User: The target is ribose 5-phosphate isomerase B: MKIIIGNDHGAVNLKKQIIKHLETKGFECENIGVDTEDSVDYPDIAKIACEKYIAGGYDYGILCCGTGIGISISANKVDGIRCALPQDSFASHATRAHNNPNFIAFGGRIEYKDKIEDMLDSFFDTEFEGGRHQIRVDKIMAIEK

The starting minibinder is: FRDKLTPQEREMFERVRALRREGSEQSNELARSLAATLRRVLERRAGAPGAPTPADREEADREMQ

Modelled complex:
Amino acid sequence: MKIIIGNDHGAVNLKKQIIKHLETKGFECENIGVDTEDSVDYPDIAKIACEKYIAGGYDYGILCCGTGIGISISANKVDGIRCALPQDSFASHATRAHNNPNFIAFGGRIEYKDKIEDMLDSFFDTEFEGGRHQIRVDKIMAIEK
Amino acid sequence: FRDKLTPQEREMFERVRALRREGSEQSNELARSLAATLRRVLERRAGAPGAPTPADREEADREMQ
């Protein structure tokens, strides 16, 4: 499984923690974010990651900024992207099972009640349920024009 | 041309066709919207190595009708 990962300066440590965990699970990670605290614009990072994902070669994307919110908004402006912003392990499981996102976002300045590693496992160890959830995914995609 | 589609593009393509086979007014509306998204996605990488050609995209459009 290959994951494209992007971050702004507000999530350097979180991104490193995520990559470390995913690599211990045998995932291949491509880091297109920043490794220093020099300021960058999260919409630019989101655009690069999403466009590379759409061009092919990745199974999922992960995006991080200070709160995860702005980078998730930016990702969702790119055609074909469904970026989730889960709050905990329950939300991580539910979004995978019901929303079938191709991107997930996290905040480097957020104090999550669950460990980020557990949230990642809840997401990746869950399968999309399909059925009536597919119709809702179809409706999400139909909002794009 | 199907082998030139990414997994994400193929999923959208097959989903459009499934909605067309269902044939309800709502399903056809969703199919048209998803097909429009797929066209924009394909256009974004048009001309890249391994990408569908203009002829491939025309064939895909016919199969999504």

All structures and binding effects are predictions from modelled interfaces, not measurements.

What does T6A/R40Y do, in a binder loop and helix 2?

Model: Neither old residue has known contacts, because the starting design cannot be reliably placed on the target. The variant is predicted to weaken binding. Its placement is also uncertain, so contacts offer no explanation.

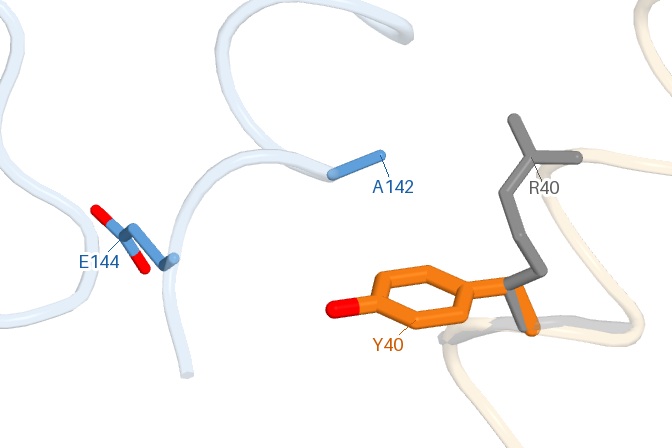
R40Y near target A142 and E144, the earlier binder overlaid on the variant's pose, with the old side chain gray, the new orange and target residues blue. These views use one predicted model apiece and draw its polar contacts as dashes; only those that persist from model to model count as bonds in the text.

User: What about R15M/L19F/L30F/R40Q, across helices 1 and 2?

Model: Again the old residues have no dependable contacts. Predicted binding weakens, and no clear docking position emerges to show why.

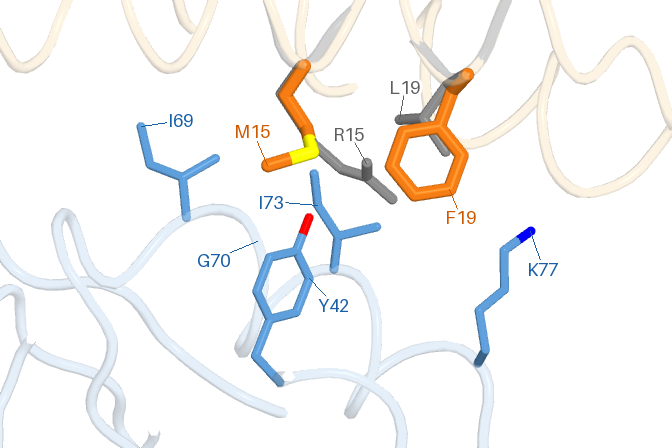
R15M/L19F near target Y42, I69 and I73, with the earlier binder overlaid on the variant's pose.

User: And E11N/L34F, in the same helices?

Model: What binder E11 and L34 touch is unresolved. This pair is predicted to weaken binding, with the interface still undefined, so the starting design stays.

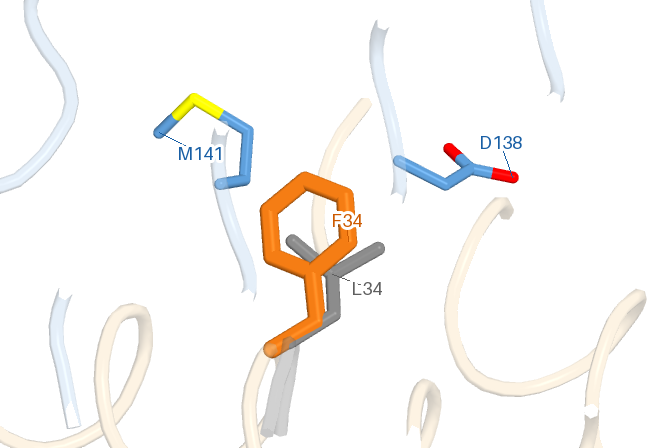
L34F beside target D138 and M141.

User: How does Q8V/L30I/V41L fare?

Model: Binder Q8 in helix 1, and L30 and V41 in helix 2, have no established partners. The variant is predicted to strengthen binding greatly and becomes the best design so far. A defined interface appears: V8 rests against target Y53, I54 and G80, I30 against target D138 and K139, and L41 against target D79. Valine plausibly suits that nonpolar tyrosine and isoleucine patch better than glutamine, though the three mutations share the credit.

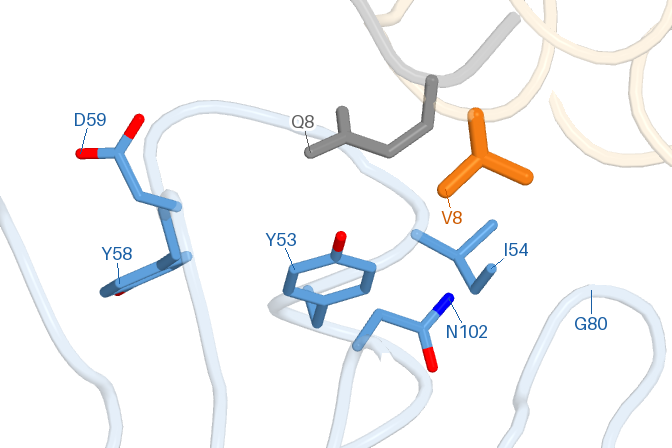
Q8V among target Y53, I54 and G80.

User: What does P7S do on that background?

Model: Binder P7, early in helix 1, only grazes target G56. Serine is predicted to strengthen binding and is carried forward. It brushes target Y53 and Y58, contacts too light to explain much; removing proline's backbone constraint may help the helix settle.

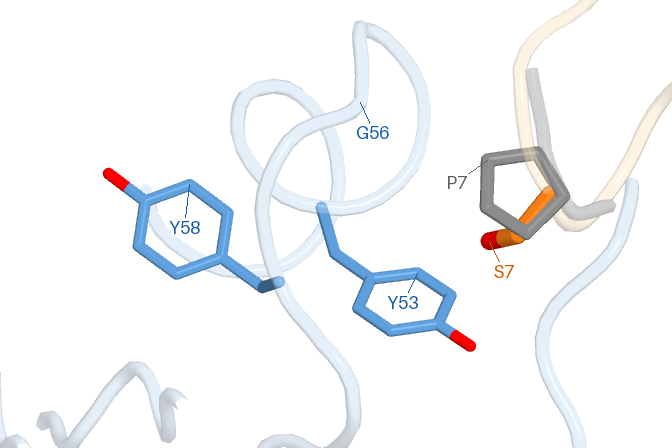
P7S near target Y53, G56 and Y58.

User: What about V8H/I30F/A55E/R57M?

Model: Binder V8 contacts target Y53 and I54, and I30 target D138 and K139; A55 and R57, in binder helix 3, have no consistent partners. Predicted binding weakens sharply, and the placement becomes unreliable. Rings may fit poorly where compact branched side chains sat.

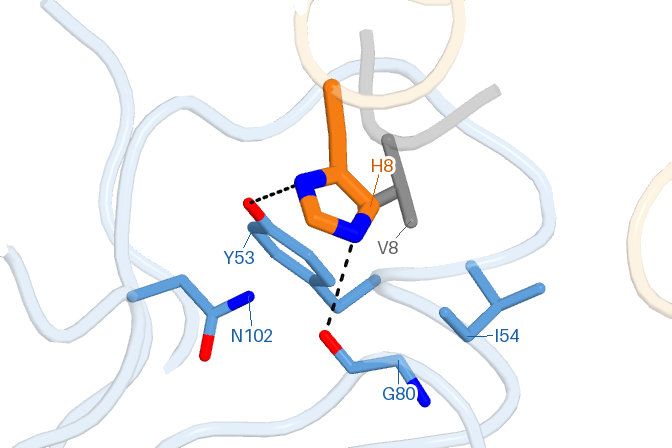
V8H beside target Y53, I54 and G80.

User: And E11D/R15Y/T37A/L41M?

Model: In binder helix 1, E11 forms a salt bridge with target R82, while R15 bridges to target D138 and touches Q134. In helix 2, T37 meets target D79, and L41 skims target I54 and D79. The variant is predicted to weaken binding greatly and has no dependable pose. Losing arginine's charge pairing could contribute.

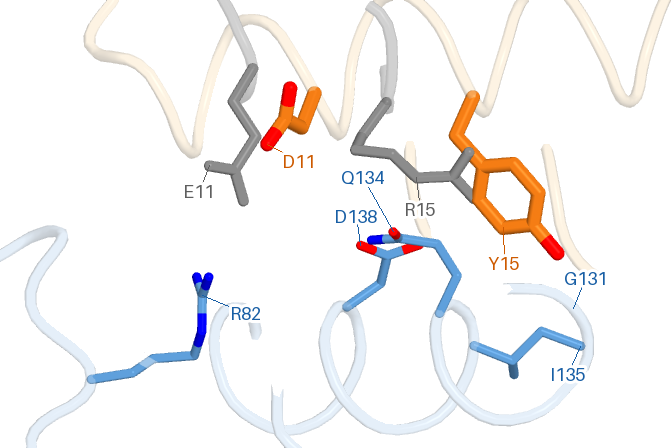
R15Y/E11D near target R82, Q134 and D138.

User: What happens with S7P/V8H/E11S/A46G?

Model: Binder S7 brushes target Y53 and Y58, V8 covers target Y53 and I54, and E11 pairs with target R82; the binder's loop residue A46 has no regular contact. Modelled binding is much weaker, with docking unresolved. Restoring proline undoes an earlier gain, and histidine may again suit the nonpolar patch poorly.

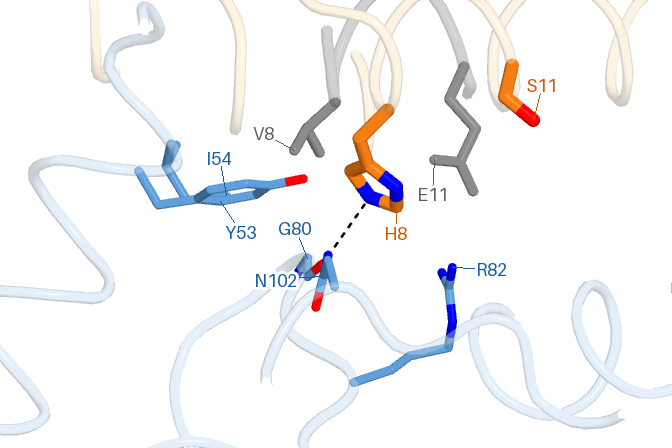
V8H/E11S near target Y53, I54 and R82.

User: And V8H/E11S/M12R/L41R?

Model: Binder V8 and E11 have those same partners, while M12 in helix 1 grazes target M141, and L41 target I54 and D79. This is predicted to weaken binding substantially. R12 gains a salt bridge to target E144, but H8 retains only target I54, and S11 and R41 disengage. Binder T6, S33 and T37 also lose packing, which one new charge pair apparently cannot offset.

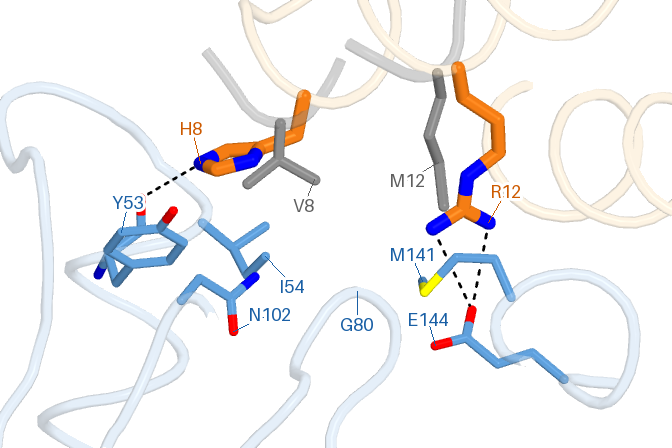
V8H/M12R near target I54, M141 and E144.

User: What does L19H/Q26E do?

Model: Binder L19 in helix 1 lies against target D138, and Q26 in helix 2 just reaches target K139. The pair is predicted to strengthen binding and joins the best design so far. H19 keeps the packing and adds a hydrogen bond to target D138, while E26 forms a salt bridge with target K139. Binder R15 and L41 gain packing too. Both mutations plausibly complement this charged stretch, though neither is tested alone.

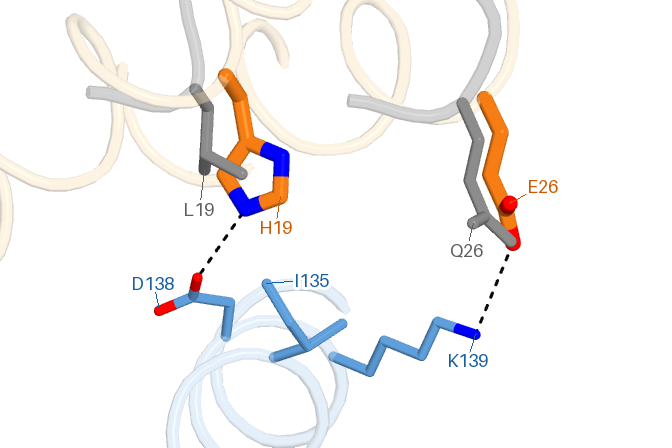
L19H/Q26E beside target D138 and K139.

User: How about S7V/E11Q/L41E/R44N?

Model: Binder S7 skims target Y53 and Y58, E11 pairs with target R82, and L41 sits against target I54 and D79. R44, in helix 2, grazes target V78 and D79. Predicted binding weakens markedly. Q11 loses the bridge, V7 and N44 make only light contacts, and E41 lands near target D79 and E144. Repulsion among these acids probably outweighs binder T37's new hydrogen bonds to the target backbone.

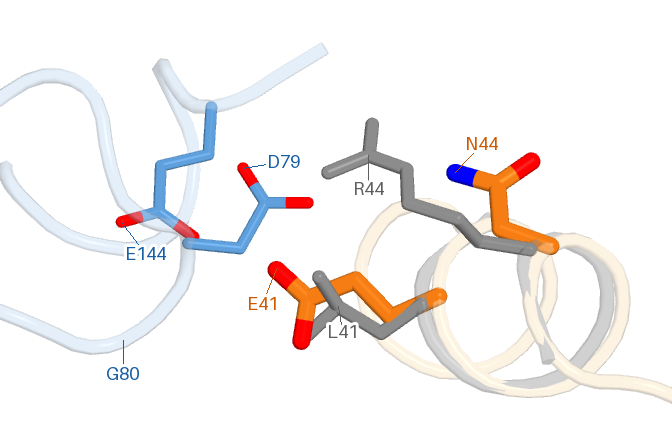
L41E/R44N near target D79 and E144, with the earlier binder overlaid on the variant's pose.

User: And E11Y/L41V?

Model: Binder E11 again starts on target R82, and L41 on target I54 and D79. The variant is predicted to weaken binding. Y11 trades the salt bridge for a hydrogen bond to target Q134, and V41 scarcely reaches leucine's partners, suggesting valine is too short.

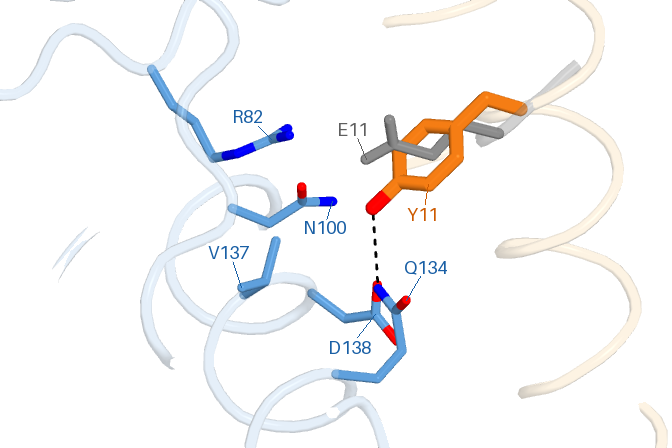
E11Y near target R82 and Q134.

User: What about T6S/R15D/R40I/R44E?

Model: Binder T6 touches target G56, R15 and R40 form salt bridges with target D138 and D79 respectively, and R44 brushes target V78 and D79. Binding is predicted to weaken severely, leaving no trustworthy placement. Removing three arginines and adding two acids likely turns attraction to those aspartates into repulsion.

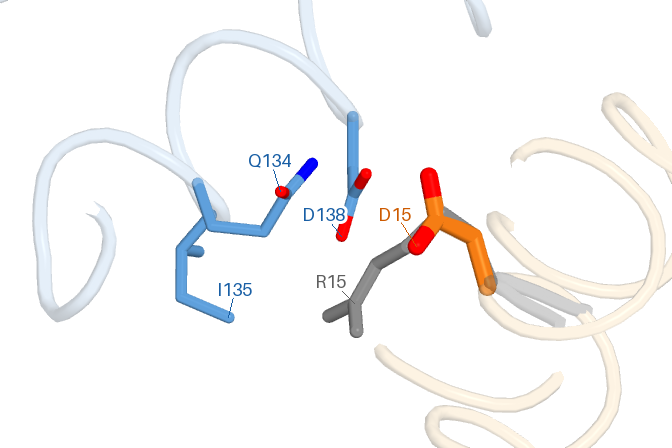
R15D near target Q134 and D138, with the variant overlaid on the earlier design's pose.

User: How does R15K/L34F do?

Model: Binder R15 engages target Q134 and D138, while L34 in helix 2 rests on target M141 and A142. Predicted binding is far weaker. K15 preserves arginine's contacts, but F34 shifts to target D138 and M141, and binder E11, I30 and L41 each lose an interaction. The rigid ring may displace the helices, although lysine could share the blame.

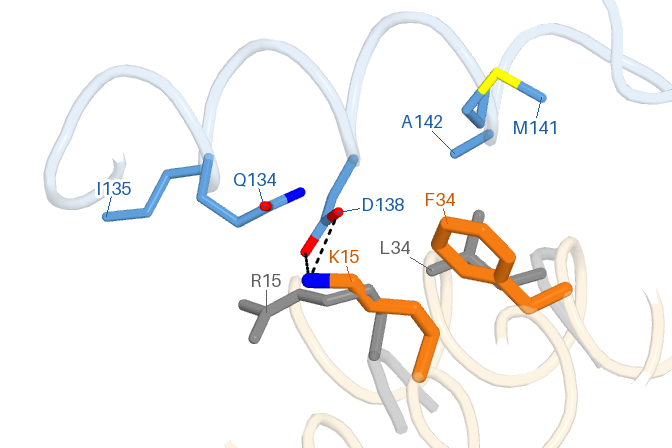
R15K/L34F near target Q134, D138 and M141.

User: And L34M alone?

Model: Binder L34 starts against target M141 and A142. Predicted binding is essentially unchanged, so leucine stays. Methionine keeps both partners and adds target D138; its flexible chain seems to fit, but extra contacts bring no clear gain.

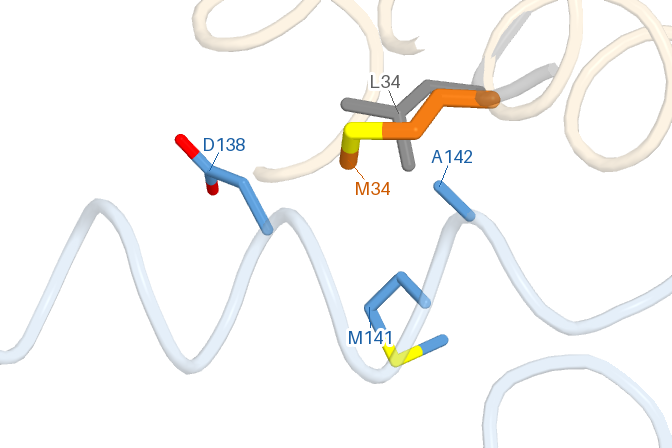
L34M beside target D138, M141 and A142.

User: What about E11A/M12I/S33A/L34M?

Model: Binder E11 pairs with target R82, M12 grazes target M141, and L34 contacts target M141 and A142. S33, in helix 2, touches target A142 and hydrogen-bonds to K145. The combination is predicted to strengthen binding, making it the best design so far. I12 still grazes target M141, A33 keeps target A142, M34 meets target D138 and M141, and binder T37 gains a hydrogen bond to target E144. A11 loses its partner, so that salt bridge appears dispensable. Since L34M alone is neutral, the gain presumably involves the other mutations.

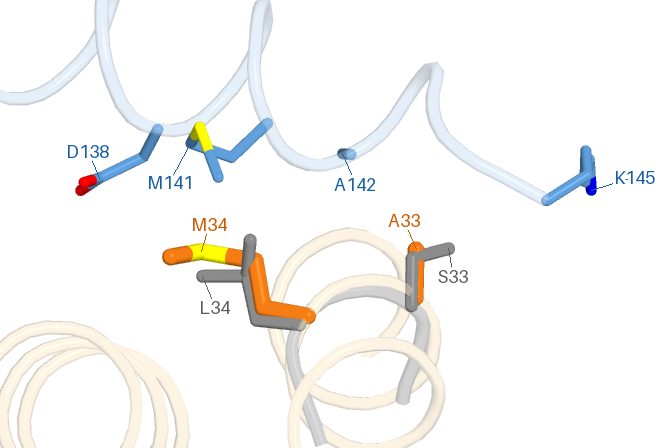
L34M/S33A near target M141, A142 and K145.

User: What does Q65R do?

Model: Binder Q65, in the terminal loop, makes no lasting target contact. Predicted binding stays about level, and glutamine is retained. Arginine finds no partner either.

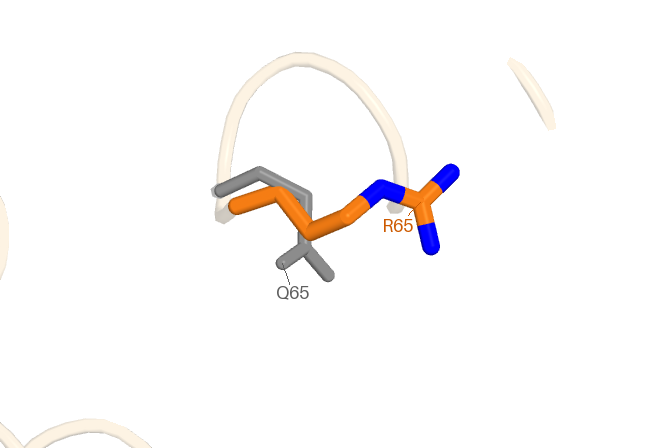
Q65R, with no target residue close enough to draw.

User: And H19A/M34E/L41R/E43M?

Model: Binder H19 hydrogen-bonds to target D138, M34 contacts target D138 and M141, and L41 target D79; E43 in helix 2 has no stable partner. The variant is predicted to weaken binding greatly, and its placement is uncertain. Removing histidine's hydrogen bond while putting an acid near target D138 may be partly responsible.

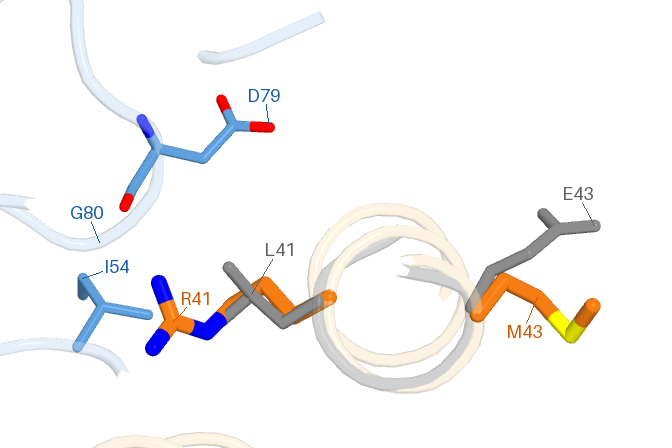
L41R/E43M near target I54 and D79, with the variant overlaid on the earlier design's pose.

User: Which design is best overall, and what does this target want?

Model: The best carries P7S/Q8V/E11A/M12I/L19H/Q26E/L30I/S33A/L34M/V41L and is predicted to bind far more strongly than the start, through a confidently modelled interface: FRDKLTSVERAIFERVRAHRREGSEESNEIARAMAATLRRLLERRAGAPGAPTPADREEADREMQ

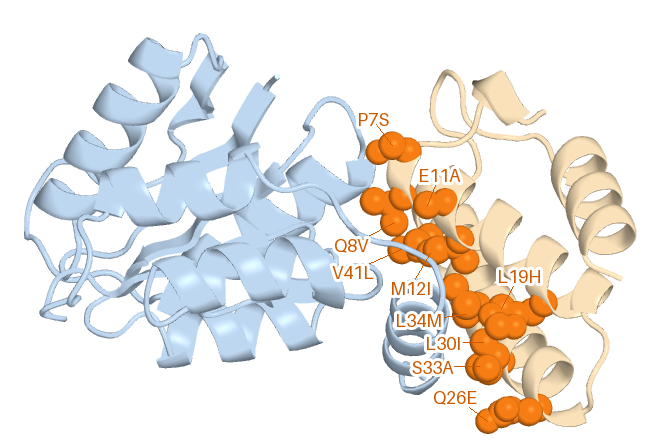
The final complex, with the target pale blue, the binder pale orange and side chains that differ from the start as orange spheres.

The predictions favor an interface carried by binder helices 1 and 2. Its nonpolar side chains are aliphatic: V8 on target Y53 and I54, I30 along target D138 and K139, a small A33 on target A142, leucine or methionine at 34 on target M141, and L41 against target D79.

They also favor complementary partners for the target's charges: binder R15 and H19 for target D138, E26 for target K139, R40 for target D79, and the hydrogen-bonding T37 for target E144. Serine is preferred to proline at binder position 7, and position 11 needs no salt bridge.

They disfavor histidine at binder position 8, phenylalanine at 30 or 34, replacing R15, R40 or L41, and acids facing target D79 or D138. These cautions are inferences, since each comes from variants with several mutations.